The surface this nanobody covers on its target, a RelE/ParE family toxin from a type II toxin-antitoxin system, is made of an exposed strand edge and the helices beside it. The strand offers backbone hydrogen bonds, a hydrophobic patch lies next to it, and charged side chains, many of them acidic, are spread around both.

Target sequence: MTQYTGKDIYADSNFEKEINLFPDDIREEMYLLFSELSDYGFLEYPNAKKLSGTDLFEVRVNHNGAWRCIYAYTQNHIVLLSAFRKKTMRTPLREINICLQRLTNLKN

Starting nanobody: QVQLQESGGGLVQAGGSLRLSCTVSGRLGSTALIGWFRQAAGKGREFVAAMKWFAGIIYHTDSVKGRFTISKDSAKNTMYLQMNSLKPEDTAVYYCAHNARGPYYDEPDEYINWGQGTQVTVSS

Every structure and binding outcome described here is a computed prediction, with no measured affinity behind it. Residues are numbered sequentially along each chain, without an antibody numbering scheme.

In the starting model, the binder's CDR2 loop pairs with the target's strand at Ile9 and Ala11 and covers its Tyr31, Phe34 and Leu80. CDR1 reaches target Glu28, while CDR3 lies near target Lys17 and Asp24. Each step mutates the working design, meaning the best design so far, and is compared with it.

Step 1 makes Gly56→Arg in CDR2, where the glycine only grazes target Ile9. The variant is predicted to bind more weakly and is set aside. It has no reliable modelled position on the target, so contacts cannot explain the loss.

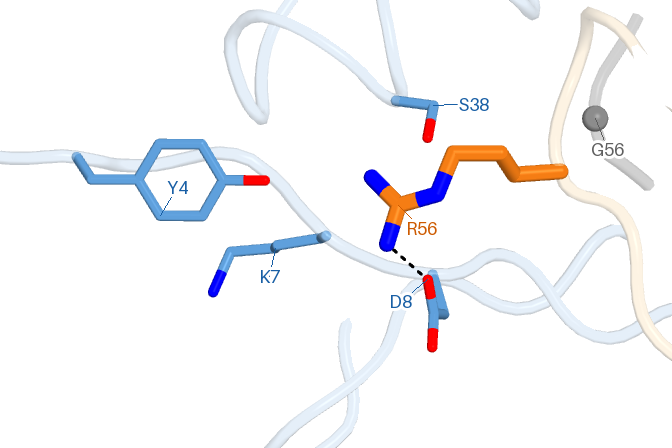
Gly56→Arg near target Lys7, Asp8 and Ser38, with the old residue in gray, the new one in orange and the target's residues in blue. Only one of the repeated predictions is pictured each time, with dashes for its possible hydrogen bonds; only those that persist from model to model count as bonds in the text.

Step 2 combines Arg101→Leu and Pro103→Phe in CDR3. The arginine forms a salt bridge with target Asp24, though it sits near the similarly charged Arg27, and the proline rests against target Lys17. The pair is predicted to bind far worse. No dependable complex emerges; losing the salt bridge may contribute, but the two mutations cannot be separated.

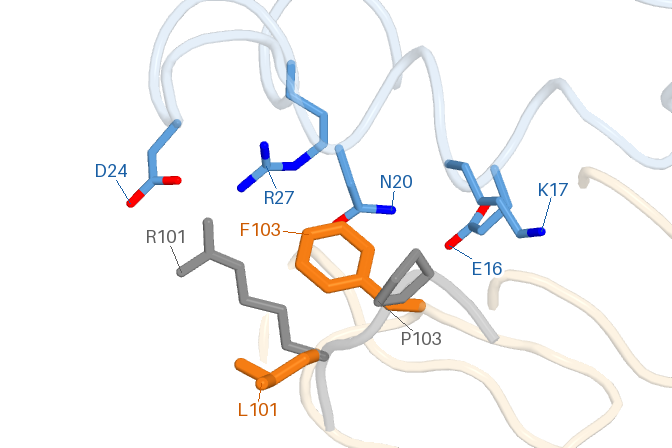
Arg101→Leu and Pro103→Phe, laid onto the earlier design's pose, near target Lys17, Asp24 and Arg27.

Step 3 pairs Gly56→Arg with Pro103→Tyr, replacing the glycine beside target Ile9 and the proline against target Lys17. This variant is predicted to bind more tightly and becomes the working design. Arg56 forms a salt bridge with target Asp8, hydrogen-bonds to the backbone of target Lys7 and Ser38, and pairs its own backbone with target Ile9. Tyr103 lies against target Asn20 and Arg27 and hydrogen-bonds to Asp24.

The binder also shifts. Its Thr31 settles onto target Glu28 and Tyr31, its Ser30 loses a hydrogen bond to that glutamate, and its Lys52 gives up a salt bridge with target Glu16 and ends up near target Arg27. Since Arg56 alone was unfavorable, the tyrosine makes the difference in this background, perhaps by supporting a pose in which both can engage. Tyr103 without Arg56 has not been isolated.

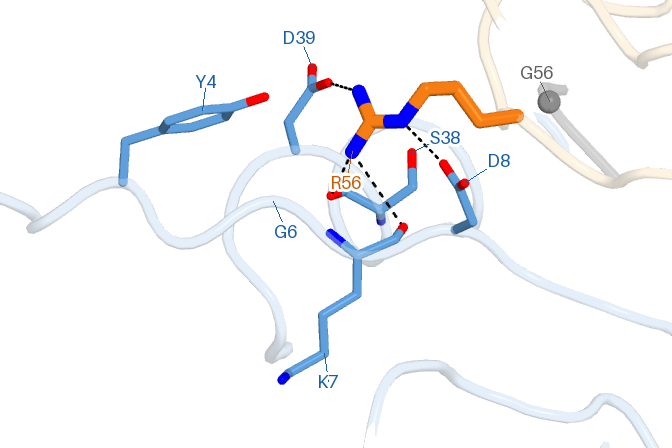
Gly56→Arg among target Lys7, Asp8, Ser38 and Asp39.

Step 4 tries Thr31→Ser in CDR1, where the threonine now touches target Glu28 and Tyr31. The result is expected to be a weaker binder. Its placement is uncertain, but serine keeps the hydroxyl and lacks only a methyl group, which suggests that the methyl provides useful packing.

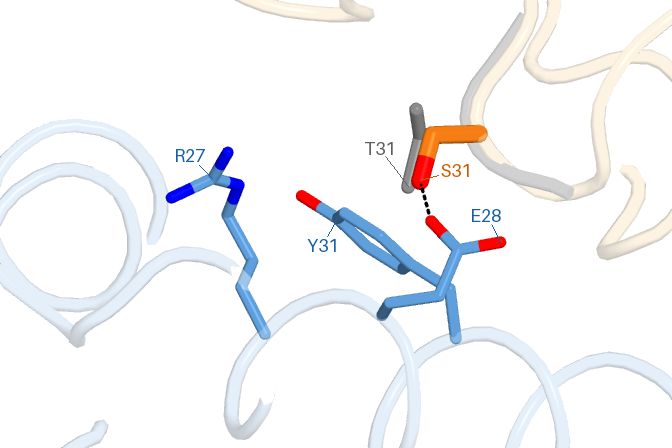
Thr31→Ser beside target Arg27, Glu28 and Tyr31.

Step 5 makes Arg101→Ser. In the shifted pose, this arginine hydrogen-bonds to target Arg27 through its backbone. Predicted binding is much weaker, and there is no trustworthy model of the complex. Serine has the same backbone, so that contact does not explain the result; the long side chain may help to shape CDR3 or complement the acidic surface.

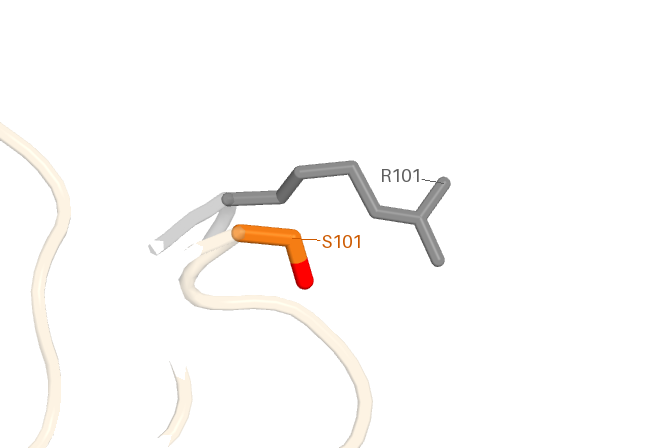
Arg101→Ser, with no target residue near enough to be drawn.

Step 6 introduces Thr31→Tyr at the binder position that meets target Glu28 and Tyr31. The variant is predicted to bind worse and cannot be placed reliably. With both a smaller and a larger replacement unfavorable, threonine's compact, branched shape may be what suits this spot on the helix.

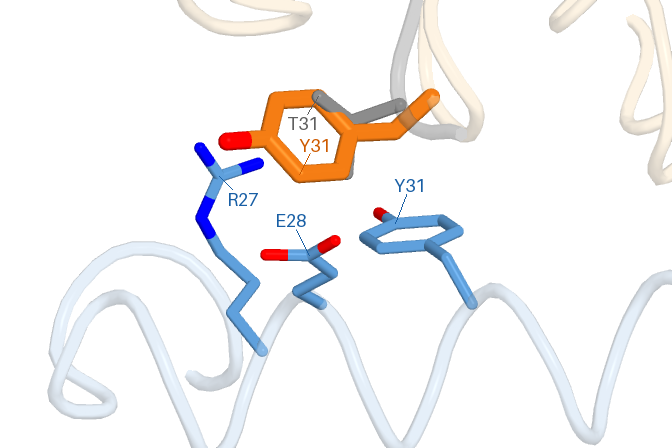
The binder's Thr31→Tyr beside target Arg27, Glu28 and Tyr31.

Step 7 tests Arg56→Tyr, exchanging the side chain that links target Asp8 with the backbone of Lys7 and Ser38. It is expected to be a far weaker binder. Its contacts are unresolved, but a neutral, rigid ring cannot make the salt bridge and probably cannot reproduce arginine's spread of hydrogen bonds.

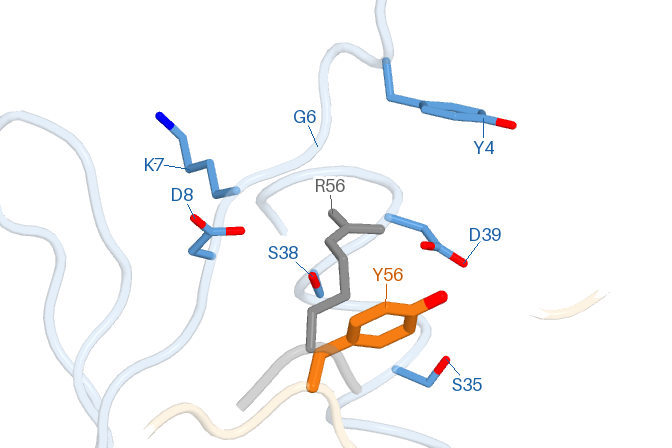
Arg56→Tyr near target Lys7, Asp8, Ser35 and Ser38.

Step 8 joins Ala55→Trp and Ile58→Val in CDR2. The alanine touches target Phe34 and makes a backbone hydrogen bond to Ser38; the isoleucine lies across target Asp8 and Tyr10 while its backbone pairs with Ile9. The combination is predicted to bind much more weakly, without a settled pose. Tryptophan may crowd the helix, valine may cover too little of the strand, or both.

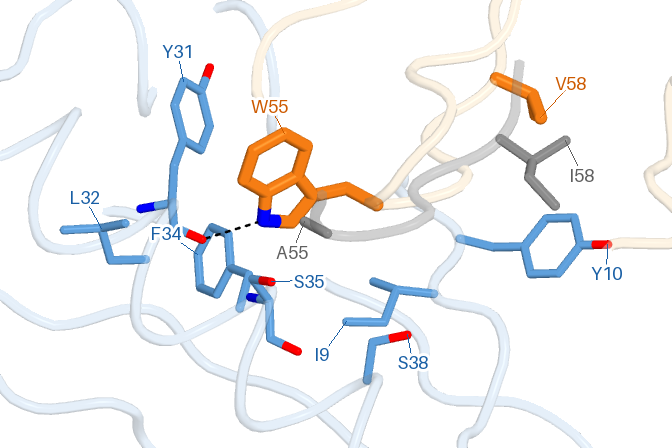
Ala55→Trp and Ile58→Val with target Ile9, Tyr10, Phe34 and Ser38.

Step 9 makes Gly102→Ala in CDR3, where the glycine's backbone hydrogen-bonds to target Arg27. This variant is predicted to bind far worse, and its geometry is uncertain. Glycine allows backbone angles that other residues resist, so even one methyl group might distort the loop.

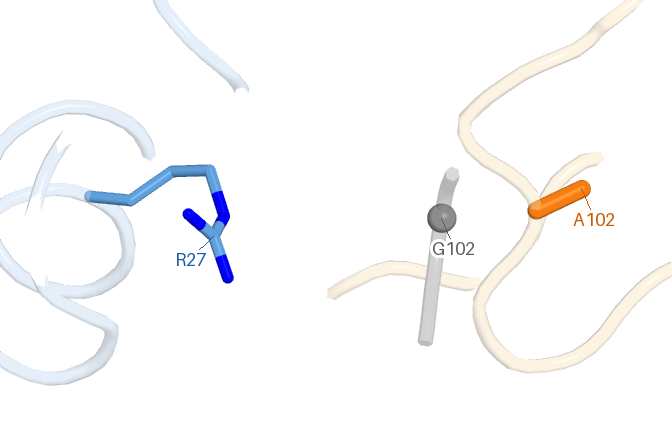
Gly102→Ala next to target Arg27.

Step 10 combines Arg56→Gly with Tyr104→Gly. The arginine engages target Lys7, Asp8, Ile9 and Ser38, whereas the tyrosine only brushes target Asn20. A much weaker binder is expected, and no convincing complex is found. Removing the arginine's side-chain bonds is a plausible cause, although another glycine could also loosen CDR3.

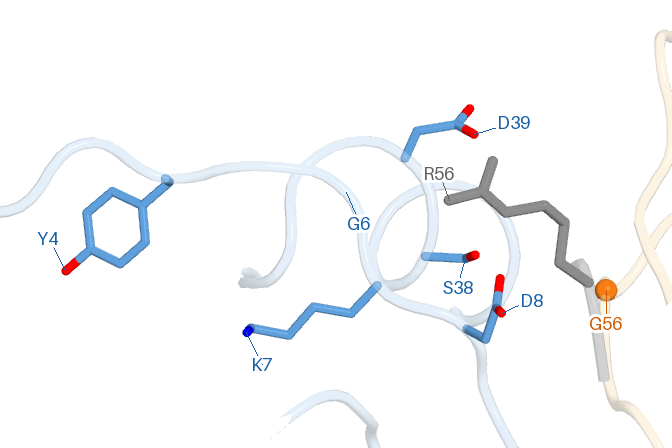
Arg56→Gly near target Lys7, Asp8 and Ser38.

Step 11 changes two neighbors with Ile58→Val and Tyr59→Leu. The isoleucine covers target Asp8 and Tyr10, and the tyrosine both leans on and hydrogen-bonds to target Glu16. The variant is predicted to bind far more weakly. Its pose is undetermined, and although leucine cannot supply that hydrogen bond, the share due to each mutation is unknown.

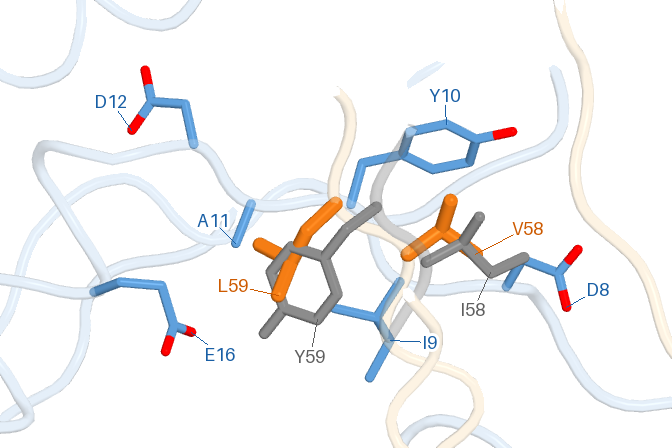
Ile58→Val and Tyr59→Leu along target Asp8, Tyr10, Ala11 and Glu16.

Step 12 applies Arg56→Asn and Tyr103→Arg, replacing the partner of target Asp8 and the ring that contacts target Asn20, Asp24 and Arg27. Predicted binding is much worse, with no secure placement. Asparagine is short and uncharged, and the new arginine could be repelled by target Arg27, so either might be responsible.

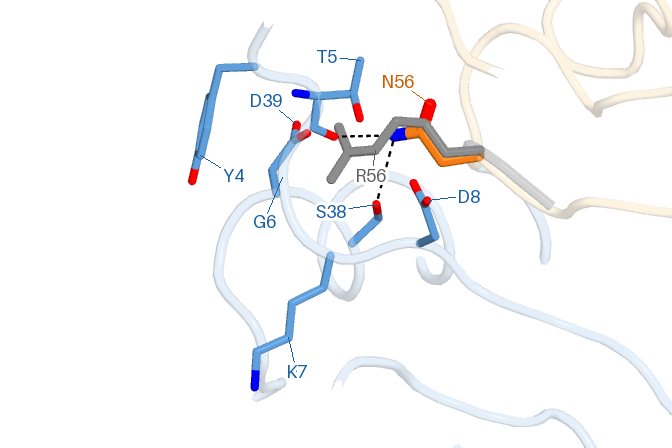
Arg56→Asn near target Lys7, Asp8 and Ser38.

Step 13 makes Tyr59→Phe at the residue hydrogen-bonded to target Glu16. The variant is predicted to bind more weakly. The new contacts cannot be read with confidence, but only the hydroxyl has been removed, which points to its bond with the glutamate as useful.

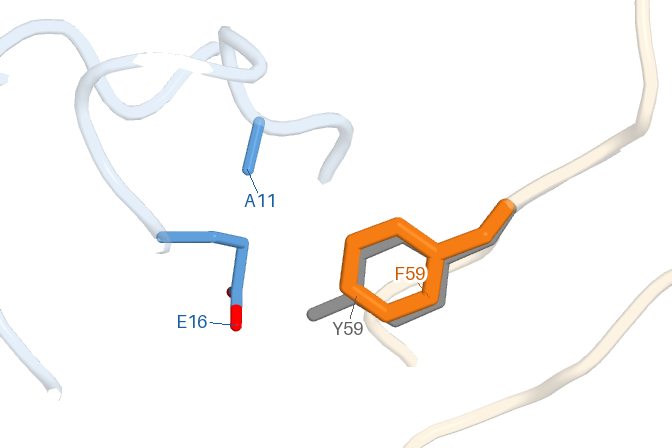
Tyr59→Phe beside target Ala11 and Glu16.

Step 14 tries Tyr105→Arg in CDR3, where the tyrosine also rests on target Glu16. It is expected to be a much weaker binder and yields no reliable pose. An opposite charge nearby does not guarantee a salt bridge, and the ring may matter more for packing or for supporting the loop.

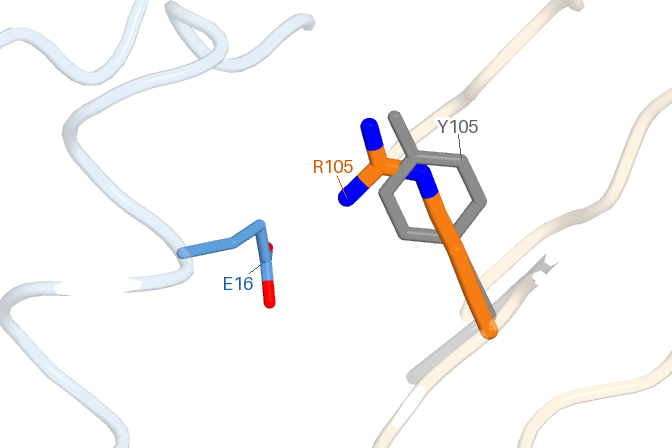
Tyr105→Arg next to target Glu16.

Step 15 pairs Arg56→Gln with Ile57→Arg. Arg56 holds the salt bridge to target Asp8, and Ile57 nestles among target Ile9, Tyr31 and Leu80. The pair is predicted to bind far worse, and its arrangement is unclear. It removes a charge from a polar site and adds one at a hydrophobic site, either of which could be costly.

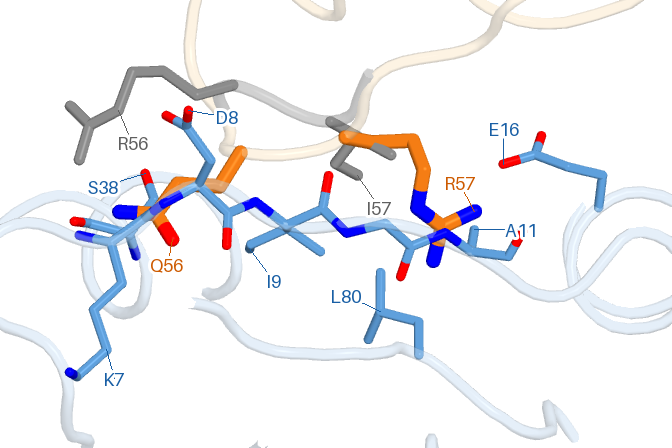
Arg56→Gln and Ile57→Arg, laid onto the earlier design's pose, near target Asp8, Ile9, Ser38 and Leu80.

Step 16 makes Ile58→Leu, at the residue lying over target Asp8 and Tyr10 and paired through its backbone with Ile9. The variant is predicted to bind better, and Leu58 joins Arg56 and Tyr103 in the working design. Leucine keeps the same contacts, so they do not explain the gain. Branching one carbon farther from the backbone may simply fit the strand's surface more comfortably.

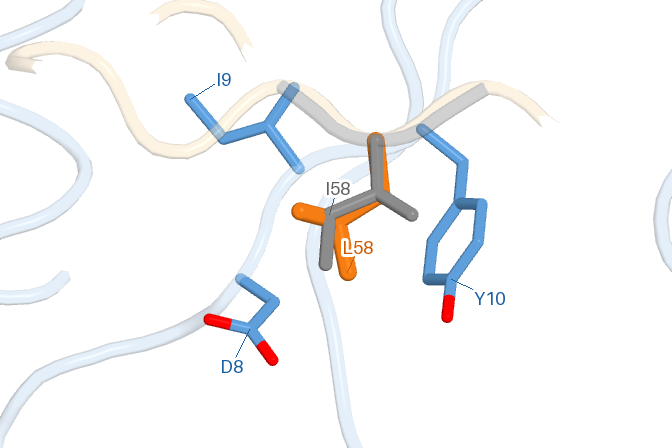
Ile58→Leu over target Asp8, Ile9 and Tyr10.

Step 17 combines Thr31→Gly and Tyr59→Trp. The threonine sits against target Glu28 and Tyr31, and the tyrosine bonds to target Glu16. This design is predicted to bind much more weakly and gives no dependable structure. Lost packing in CDR1 and a bulkier ring lacking the hydroxyl would both fit earlier steps, though neither is isolated here.

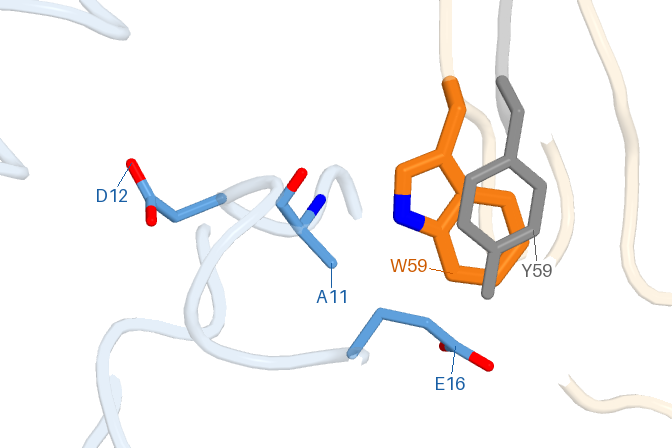
Tyr59→Trp near target Ala11, Asp12 and Glu16.

Step 18 tests Lys52→Arg in CDR2. The lysine touches and hydrogen-bonds to target Tyr31, close to the positive charge of target Arg27. The variant is predicted to bind far more tightly and becomes the working design. Arg52 keeps those contacts, remains near Arg27, and adds a salt bridge with target Glu16, restoring a link lost in step 3. Its longer side chain and broad charged tip probably let it serve both partners at once.

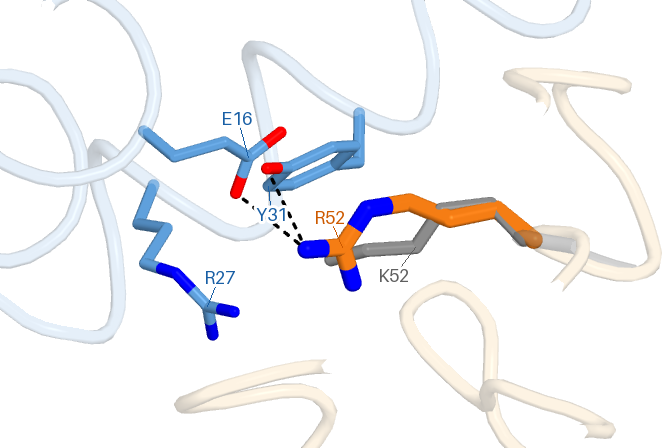
Lys52→Arg among target Glu16, Arg27 and Tyr31.

Step 19 makes Tyr59→Ile, again at the ring that contacts and hydrogen-bonds to target Glu16. It is expected to be a far weaker binder. Isoleucine still touches the glutamate but makes no hydrogen bond to it. Elsewhere, binder Ala55 and Gly102 lose their backbone bonds to target Ser38 and Arg27, and binder Ser30 leaves target Leu32. New hydrogen bonds from Arg56 to target Ser38 and from Tyr103 to target Arg27 apparently do not compensate, suggesting that Tyr59 helps to position the wider interface.

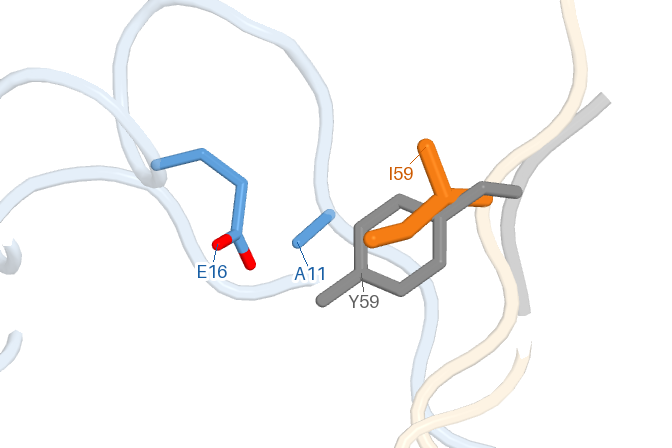
Tyr59→Ile beside target Ala11 and Glu16.

The best design overall is the one from step 18, carrying Lys52→Arg, Gly56→Arg, Ile58→Leu and Pro103→Tyr. It is predicted to bind far more tightly than the starting nanobody, and its interface is modelled with confidence.

Final sequence: QVQLQESGGGLVQAGGSLRLSCTVSGRLGSTALIGWFRQAAGKGREFVAAMRWFARILYHTDSVKGRFTISKDSAKNTMYLQMNSLKPEDTAVYYCAHNARGYYYDEPDEYINWGQGTQVTVSS

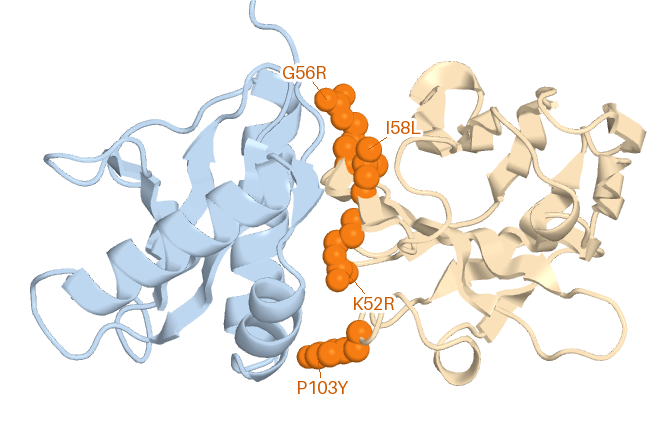
The whole final complex, with the target in pale blue, the binder in pale orange and the side chains that differ from the start as orange spheres.

For this target, the predictions favor a binder whose CDR2 pairs with the strand backbone at target Ile9 and carries an arginine toward each flanking acid: Arg56 to target Asp8 and the nearby backbone, and Arg52 to target Glu16 and Tyr31. They favor aliphatic side chains along that stretch, with Ile57 in the hydrophobic patch and leucine at binder position 58 over target Tyr10. At binder position 59 they prefer tyrosine, whose hydroxyl can reach target Glu16.

Along the helices, the favored binder has a compact Thr31 in CDR1 and, together with Arg56, a Tyr103 that meets target Asn20, Asp24 and Arg27, while keeping Arg101, Gly102 and Tyr105 in CDR3. The predictions argue against removing the Tyr59 hydroxyl, replacing Arg56 once Tyr103 is present, resizing Thr31 or adding a side chain at Gly102. Bulk at binder position 55, charge at 57 or 103, and valine at 58 also look unfavorable, though each appears only alongside another mutation.